Q: The target is propanediol dehydratase from Lactobacillaceae: MAIDNDKPAIFIALPSKLNNKLPDNLEPMVNGIEEEQIPFQTMHVESSDSAVDRAYQAAVASRLSVGISFDDQQIVVHYKNLKPNEPLFVVPIDNPTNIRKIGANAARLVKGVPFKK

The starting design is a 92-residue minibinder: HLSPAARRLAREMLALLDKITKRSKDKIVVKQIRGYLRMVRGGEVDIEPLEGIKKVLRVLRDGSTDPQLLRYIEEAREVIDELIEELKAAMQ

Modelled complex:
Amino acid sequence: MAIDNDKPAIFIALPSKLNNKLPDNLEPMVNGIEEEQIPFQTMHVESSDSAVDRAYQAAVASRLSVGISFDDQQIVVHYKNLKPNEPLFVVPIDNPTNIRKIGANAARLVKGVPFKK
Amino acid sequence: HLSPAARRLAREMLALLDKITKRSKDKIVVKQIRGYLRMVRGGEVDIEPLEGIKKVLRVLRDGSTDPQLLRYIEEAREVIDELIEELKAAMQ
Repeated sequence: MAIDNDKPAIFIALPSKLNNKLPDNLEPMVNGIEEEQIPFQTMHVESSDSAVDRAYQAAVASRLSVGISFDDQQIVVHYKNLKPNEPLFVVPIDNPTNIRKIGANAARLVKGVPFKK
Repeated sequence: HLSPAARRLAREMLALLDKITKRSKDKIVVKQIRGYLRMVRGGEVDIEPLEGIKKVLRVLRDGSTDPQLLRYIEEAREVIDELIEELKAAMQ
């Protein structure tokens, strides 16, 4: 799947083992992003074993400077101006409310509004 | 509601954040700090928003080589830490 780098969107970098589809248990995350009215796109990066590195590459590629990735255990939200190995948020994949909140908070960084409690 | 010490610290924090927003070149993060400024000026001086401000200040610190901006950020973090401790003491 080709990235359209000309469109402003939060980028979600999928692990290399997945097709172009976000896992069902992460649907609340994109609902949280959409709730805040910020667009997102999925993408693949050329090589990375690490959710942190994938999220950073997504942040650099995004015109909105925010990237997200994940592995089996956690969601990582990153920002272009951070150090590559020190992401903004790392949260476990445990319950839909927390997963939705992290999606909303990624979008809230873009919007310039305070993070959700 | 705030103790005199907490009010002084909050005013100090607001002044430093204002200087930070005027000096920083990261417009995305500056907009978010301004959102926090509106929240605090509206009377929402609570621990959770203050922790949010510290997280955003880390983003600015990591992305900057401007020595004066870095000094303002360090001062702001110290004031915020003191304000958080003052709020925690008031909860007892």

How does it sit?

A: Binder helix 2 lies against target Y79 and the loop from G112 to F115, while helix 3 meets target L82, L88 and F89. These structures and all binding outcomes are predictions, so experiments might show something different.

Q: Binder D62, in helix 3, touches target L82 near E86. If D62S were the only change, would binding stay the same?

A: No, it is predicted to increase. Serine keeps the L82 contact and hydrogen-bonds to the target's K83 backbone. Removing a negative charge beside E86 probably helps too. This becomes the parent sequence.

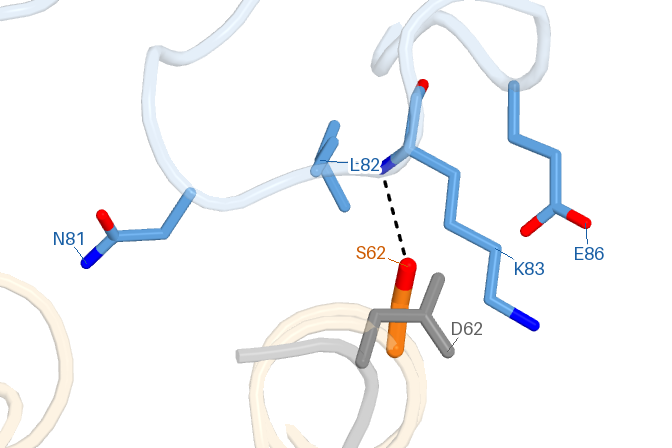
D62S, with the old side chain gray, the new one orange, and target N81, L82, K83 and E86 blue. Each close-up shows one of several predicted models, with close polar atoms joined by dashes; only those that persist from model to model count as bonds in the text.

Q: Binder A6, in helix 1, has no steady target contact. Does A6S make a better binder?

A: No, predicted binding is about the same. Serine also stays off the interface, and the parent sequence stands.

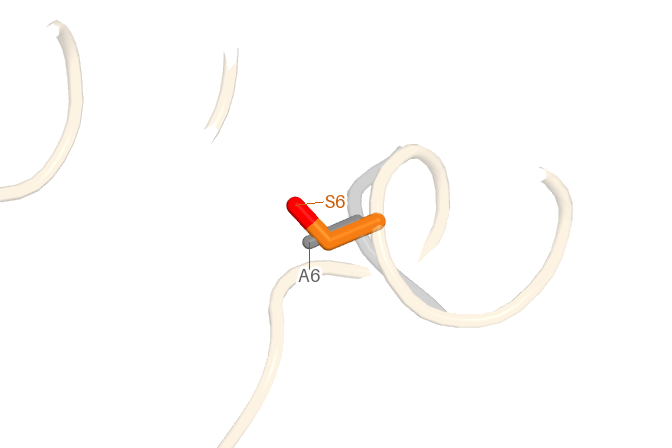
A6S, with no target residue close enough to draw.

Q: Binder S62 touches target L82 and K83. Is the S62W mutant stronger or weaker than the parent sequence?

A: Far weaker, as modelled. Tryptophan rests against both residues but loses the backbone hydrogen bond, suggesting that a small polar group suits this spot. Serine stays.

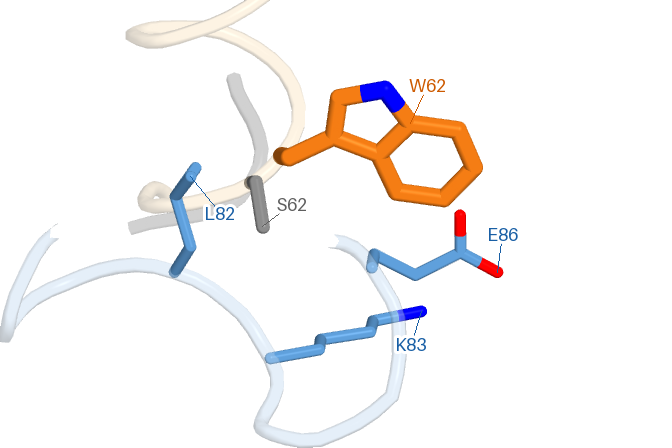
S62W beside target L82, K83 and E86.

Q: Binder I28, in helix 2, lies against target Y79 and L109. Can I28L out-bind the parent sequence?

A: No, the prediction is a tie. Leucine keeps both contacts and adds target V110, while binder Q32 loses target L109. Either hydrophobic shape seems acceptable, and isoleucine stays.

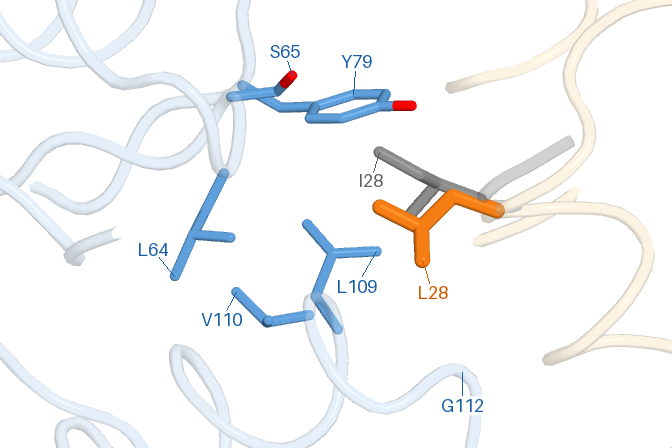
I28L near target Y79, L109 and V110.

Q: In binder helix 3, K55 touches target L88 and F89, while L60 has no steady target contact. Is K55A with L60I deleterious?

A: No, it is predicted to be advantageous, and both changes enter the parent sequence. Alanine touches F89, and isoleucine makes no steady contact. Binder Q32 and R58 gain hydrogen bonds and binder E44 forms a salt bridge with target K117, though binder D26 loses its contacts. The hydrophobic target strand may prefer an uncharged neighbour, but neither change can be credited alone.

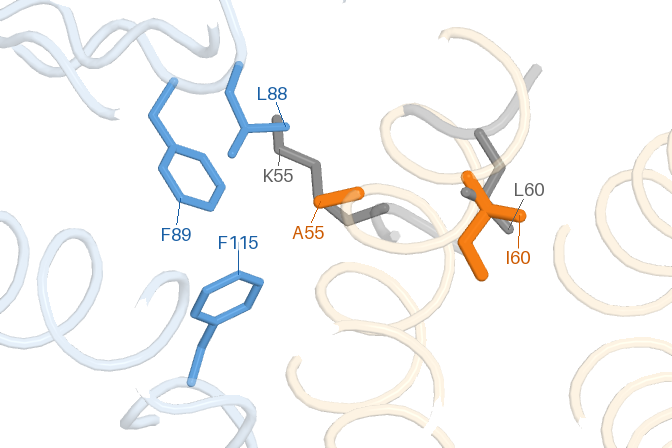
K55A and L60I, with target L88, F89 and F115.

Q: Binder A55 touches target F89, and binder V59, one turn along, touches target Y79 and L88. With only A55L and V59I changed, would binding hold steady?

A: No, it is expected to decrease, so neither is kept. Leucine adds target L88 and F115, and isoleucine adds L82, but binder Q32, E44 and V56 each lose a contact. The combined bulk may shift how the helix sits.

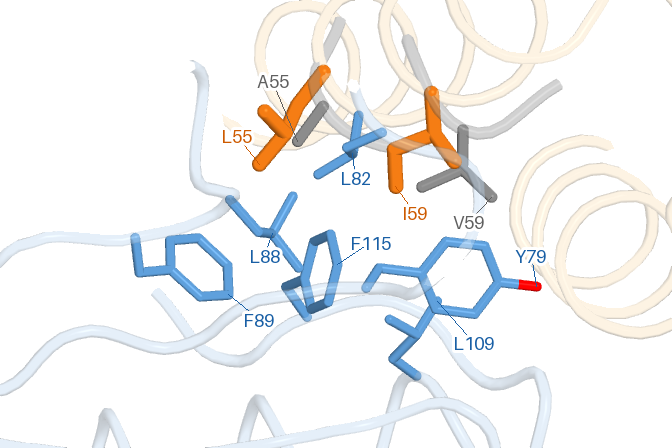
A55L and V59I among target Y79, L82, L88, F89 and F115.

Q: Binder R58, in helix 3, hydrogen-bonds to the target backbone at E86, P87 and L88. Does R58W improve the binder?

A: No, it is predicted to be far worse. Tryptophan touches those residues and target L82 without forming the bonds, and packing is apparently a poor substitute. Arginine stays.

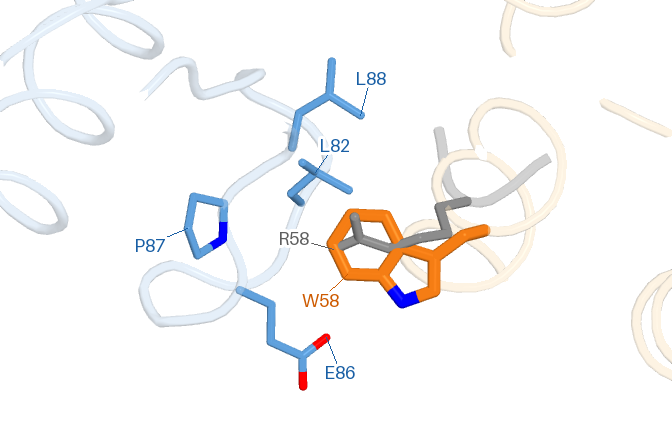
R58W beside target L82, E86, P87 and L88.

Q: Binder V56, in helix 3, rests on target F115. Which better describes V56I, stronger or weaker?

A: Weaker in the predictions, so valine stays. Isoleucine still touches F115, and binder E44 loses its salt bridge. The extra methyl group may crowd a snug fit.

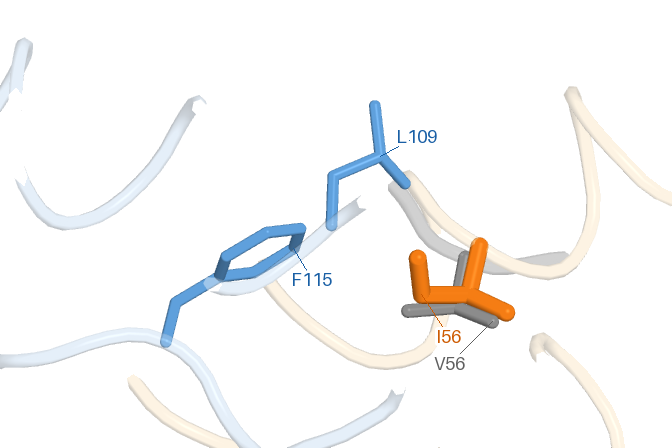
V56I near target L109 and F115.

Q: Binder Y36, in helix 2, lies against target P114 and hydrogen-bonds to the F115 backbone. Is Y36W deleterious?

A: Yes, severely so in the model. Tryptophan keeps P114 but loses the bond, and binder K31 and Q32 also lose bonds to the target backbone. Tyrosine stays; its hydroxyl probably helps anchor this helix.

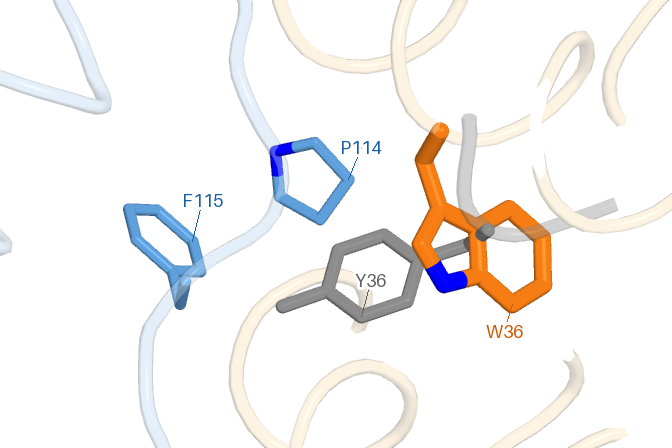
Y36W against target P114 and F115.

Q: Binder loop residue D46 grazes target K117, while binder R58 bonds to the target backbone. If D46S and R58L were the only differences, would binding be unchanged?

A: No, predicted binding drops sharply, and neither is kept. No reliable bound arrangement emerges, so contacts cannot be read. Losing arginine's hydrogen bonds is a plausible cause, but the two effects are not separated.

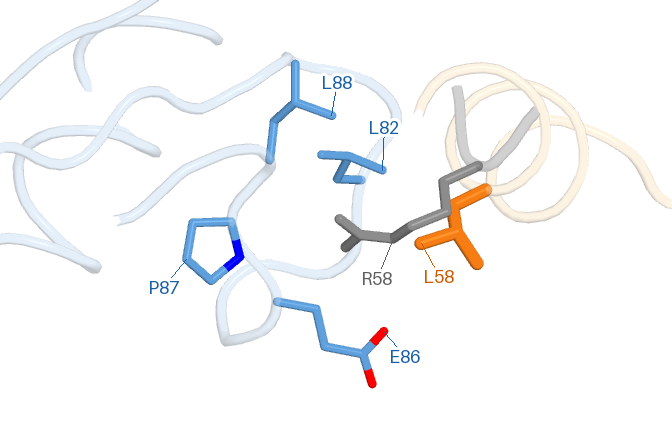
R58L with target L82, E86, P87 and L88.

Q: Does Y36M, replacing the binder tyrosine that meets target P114 and F115, make a better binder?

A: No, a much worse one by prediction. Methionine only brushes P114 and makes no bond to F115, suggesting that a flexible hydrophobic chain cannot replace the ring and hydroxyl. Tyrosine stays.

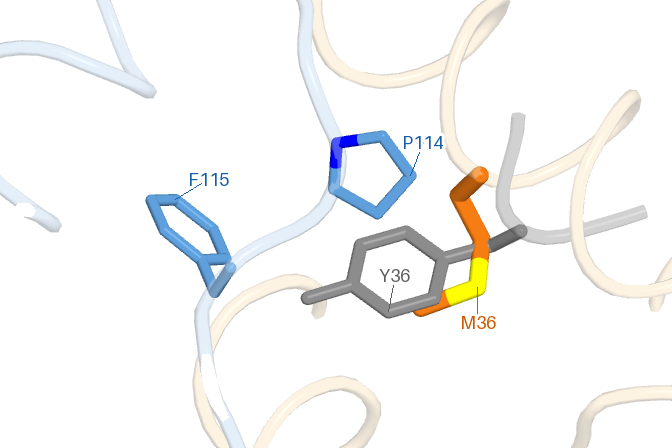
Y36M near target P114 and F115.

Q: And with alanine replacing that same tyrosine, is Y36A stronger or weaker than the parent sequence?

A: Far weaker, as computed, and it is dropped. The binder cannot be placed with confidence, plausibly because alanine offers neither ring nor hydroxyl.

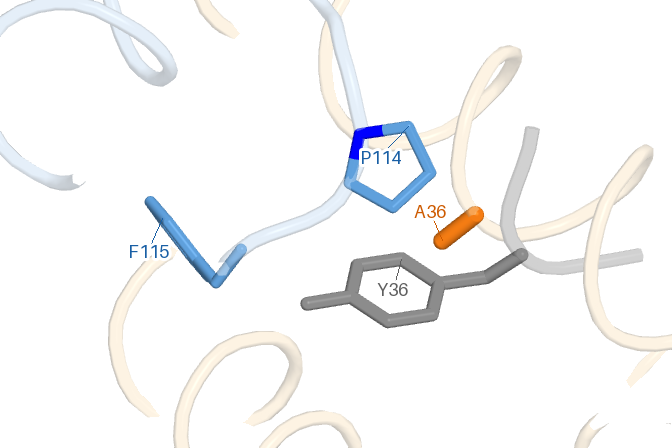
Y36A with target P114 and F115.

Q: Binder V59 sits against target Y79 and L88. Can V59Y out-bind the parent sequence?

A: No, it is predicted to fall far short. There is no trustworthy complex to inspect, but tyrosine is probably too large for this space. Valine stays.

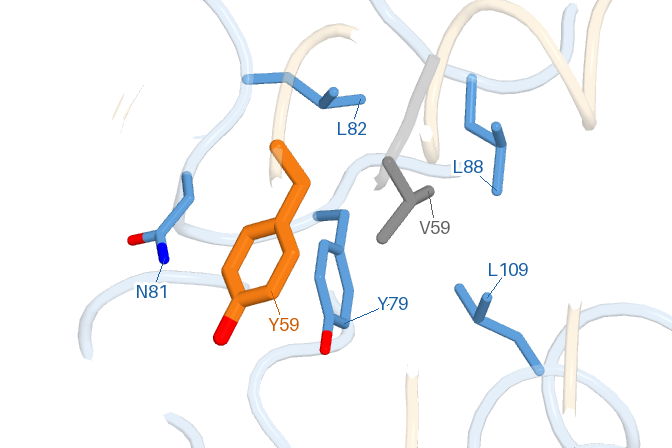
V59Y among target Y79, L82, L88 and L109.

Q: Binder R58 bonds to three target backbone positions, E86 through L88. Is R58Q deleterious?

A: Yes, predicted binding declines. Glutamine merely touches target L82. Although polar, it probably lacks the reach and hydrogen-bond geometry of arginine, which stays.

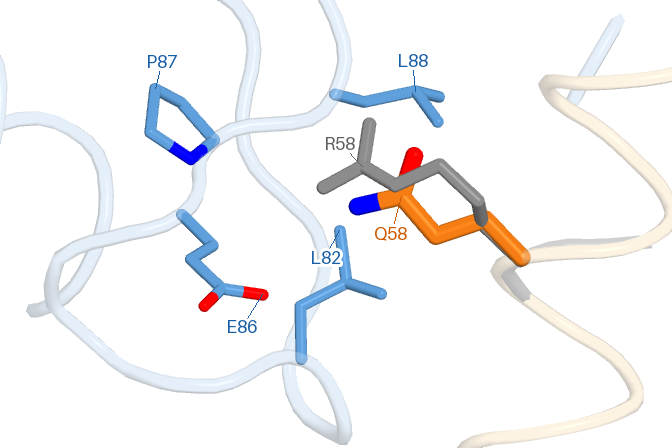
R58Q beside target L82, E86, P87 and L88.

Q: If V59L alone replaced the binder valine touching target Y79 and L88, would binding remain the same?

A: No, modelled binding decreases. Leucine adds target L82 and L109, but binder Q32 loses target F115 and binder E44 its salt bridge. Extra bulk again seems to disturb the fit, so valine stays.

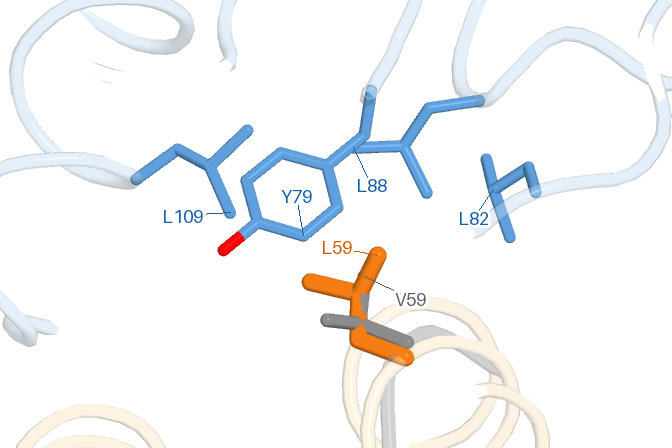
V59L among target Y79, L82, L88 and L109.

Q: Binder A55 touches target F89. Does A55V make a better binder?

A: No, it is predicted to be about the same, so alanine stays. Valine keeps F89 and adds target F115, suggesting room for modest growth. Binder E44 loses its salt bridge here too, so that loss alone is unlikely to explain the earlier declines.

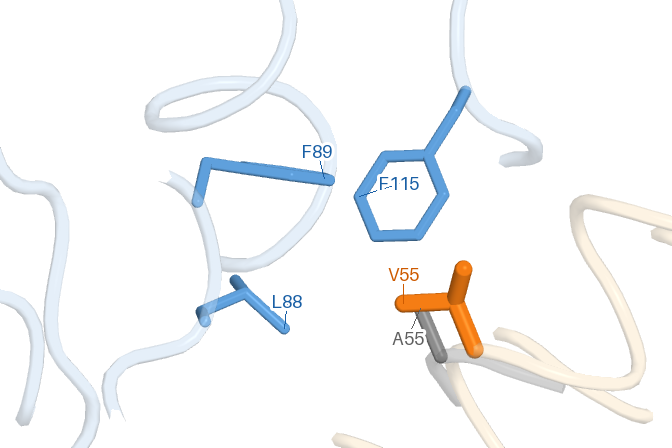
A55V near target L88, F89 and F115.

Q: Binder V29, in helix 2, has no steady target contact in the parent sequence. Is the V29Q mutant stronger or weaker?

A: Far stronger, by prediction, and it becomes the parent sequence. Glutamine rests against target L109 and hydrogen-bonds to its backbone. Its longer, polar side chain probably reaches a partner that valine cannot use.

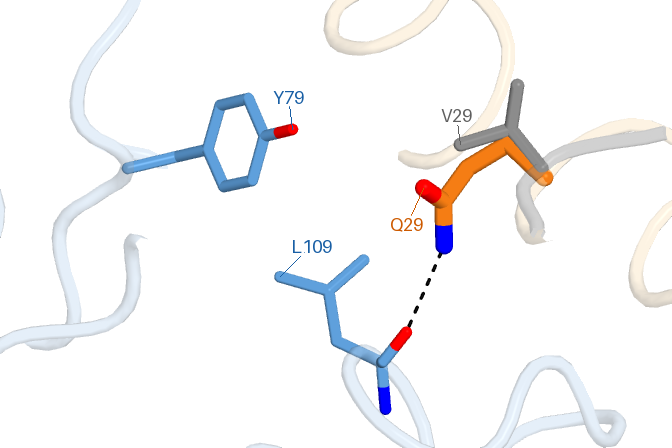
V29Q beside target Y79 and L109.

Q: Which design comes out best overall?

A: The one carrying V29Q, K55A, L60I and D62S: HLSPAARRLAREMLALLDKITKRSKDKIQVKQIRGYLRMVRGGEVDIEPLEGIKAVLRVIRSGSTDPQLLRYIEEAREVIDELIEELKAAMQ

Its interface is confidently modelled, and it is predicted to bind far better than the start.

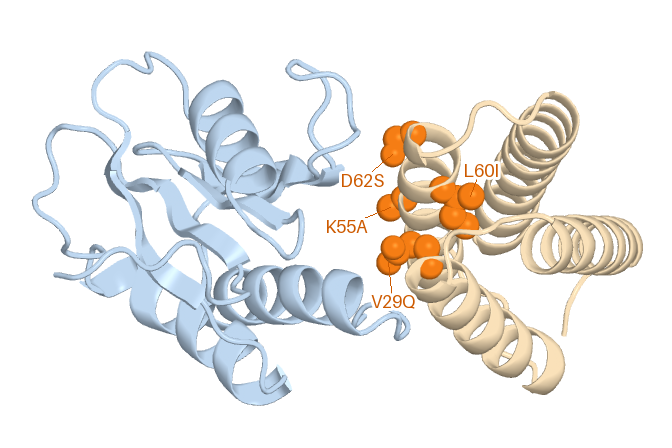
The final complex, with the target pale blue, the binder pale orange and the changed side chains as orange spheres.

Q: What does this target want from a binder?

A: The predictions favor side chains that hydrogen-bond to its exposed backbone: binder Q29 to target L109, binder Y36 to target F115, and binder R58 to target E86 and P87. Binder K31 and Q32 bond to the backbone too, though no mutant probes them.

Against the target's hydrophobic Y79, L88, F89 and F115, they favor compact nonpolar residues: alanine or valine at binder position 55, and valine at 56 and 59. Binder position 62 does best with small, neutral serine. They argue against acid or bulk at 62, enlarging 56 or 59, and replacing Y36 or R58, even when a substitute touches more of the target.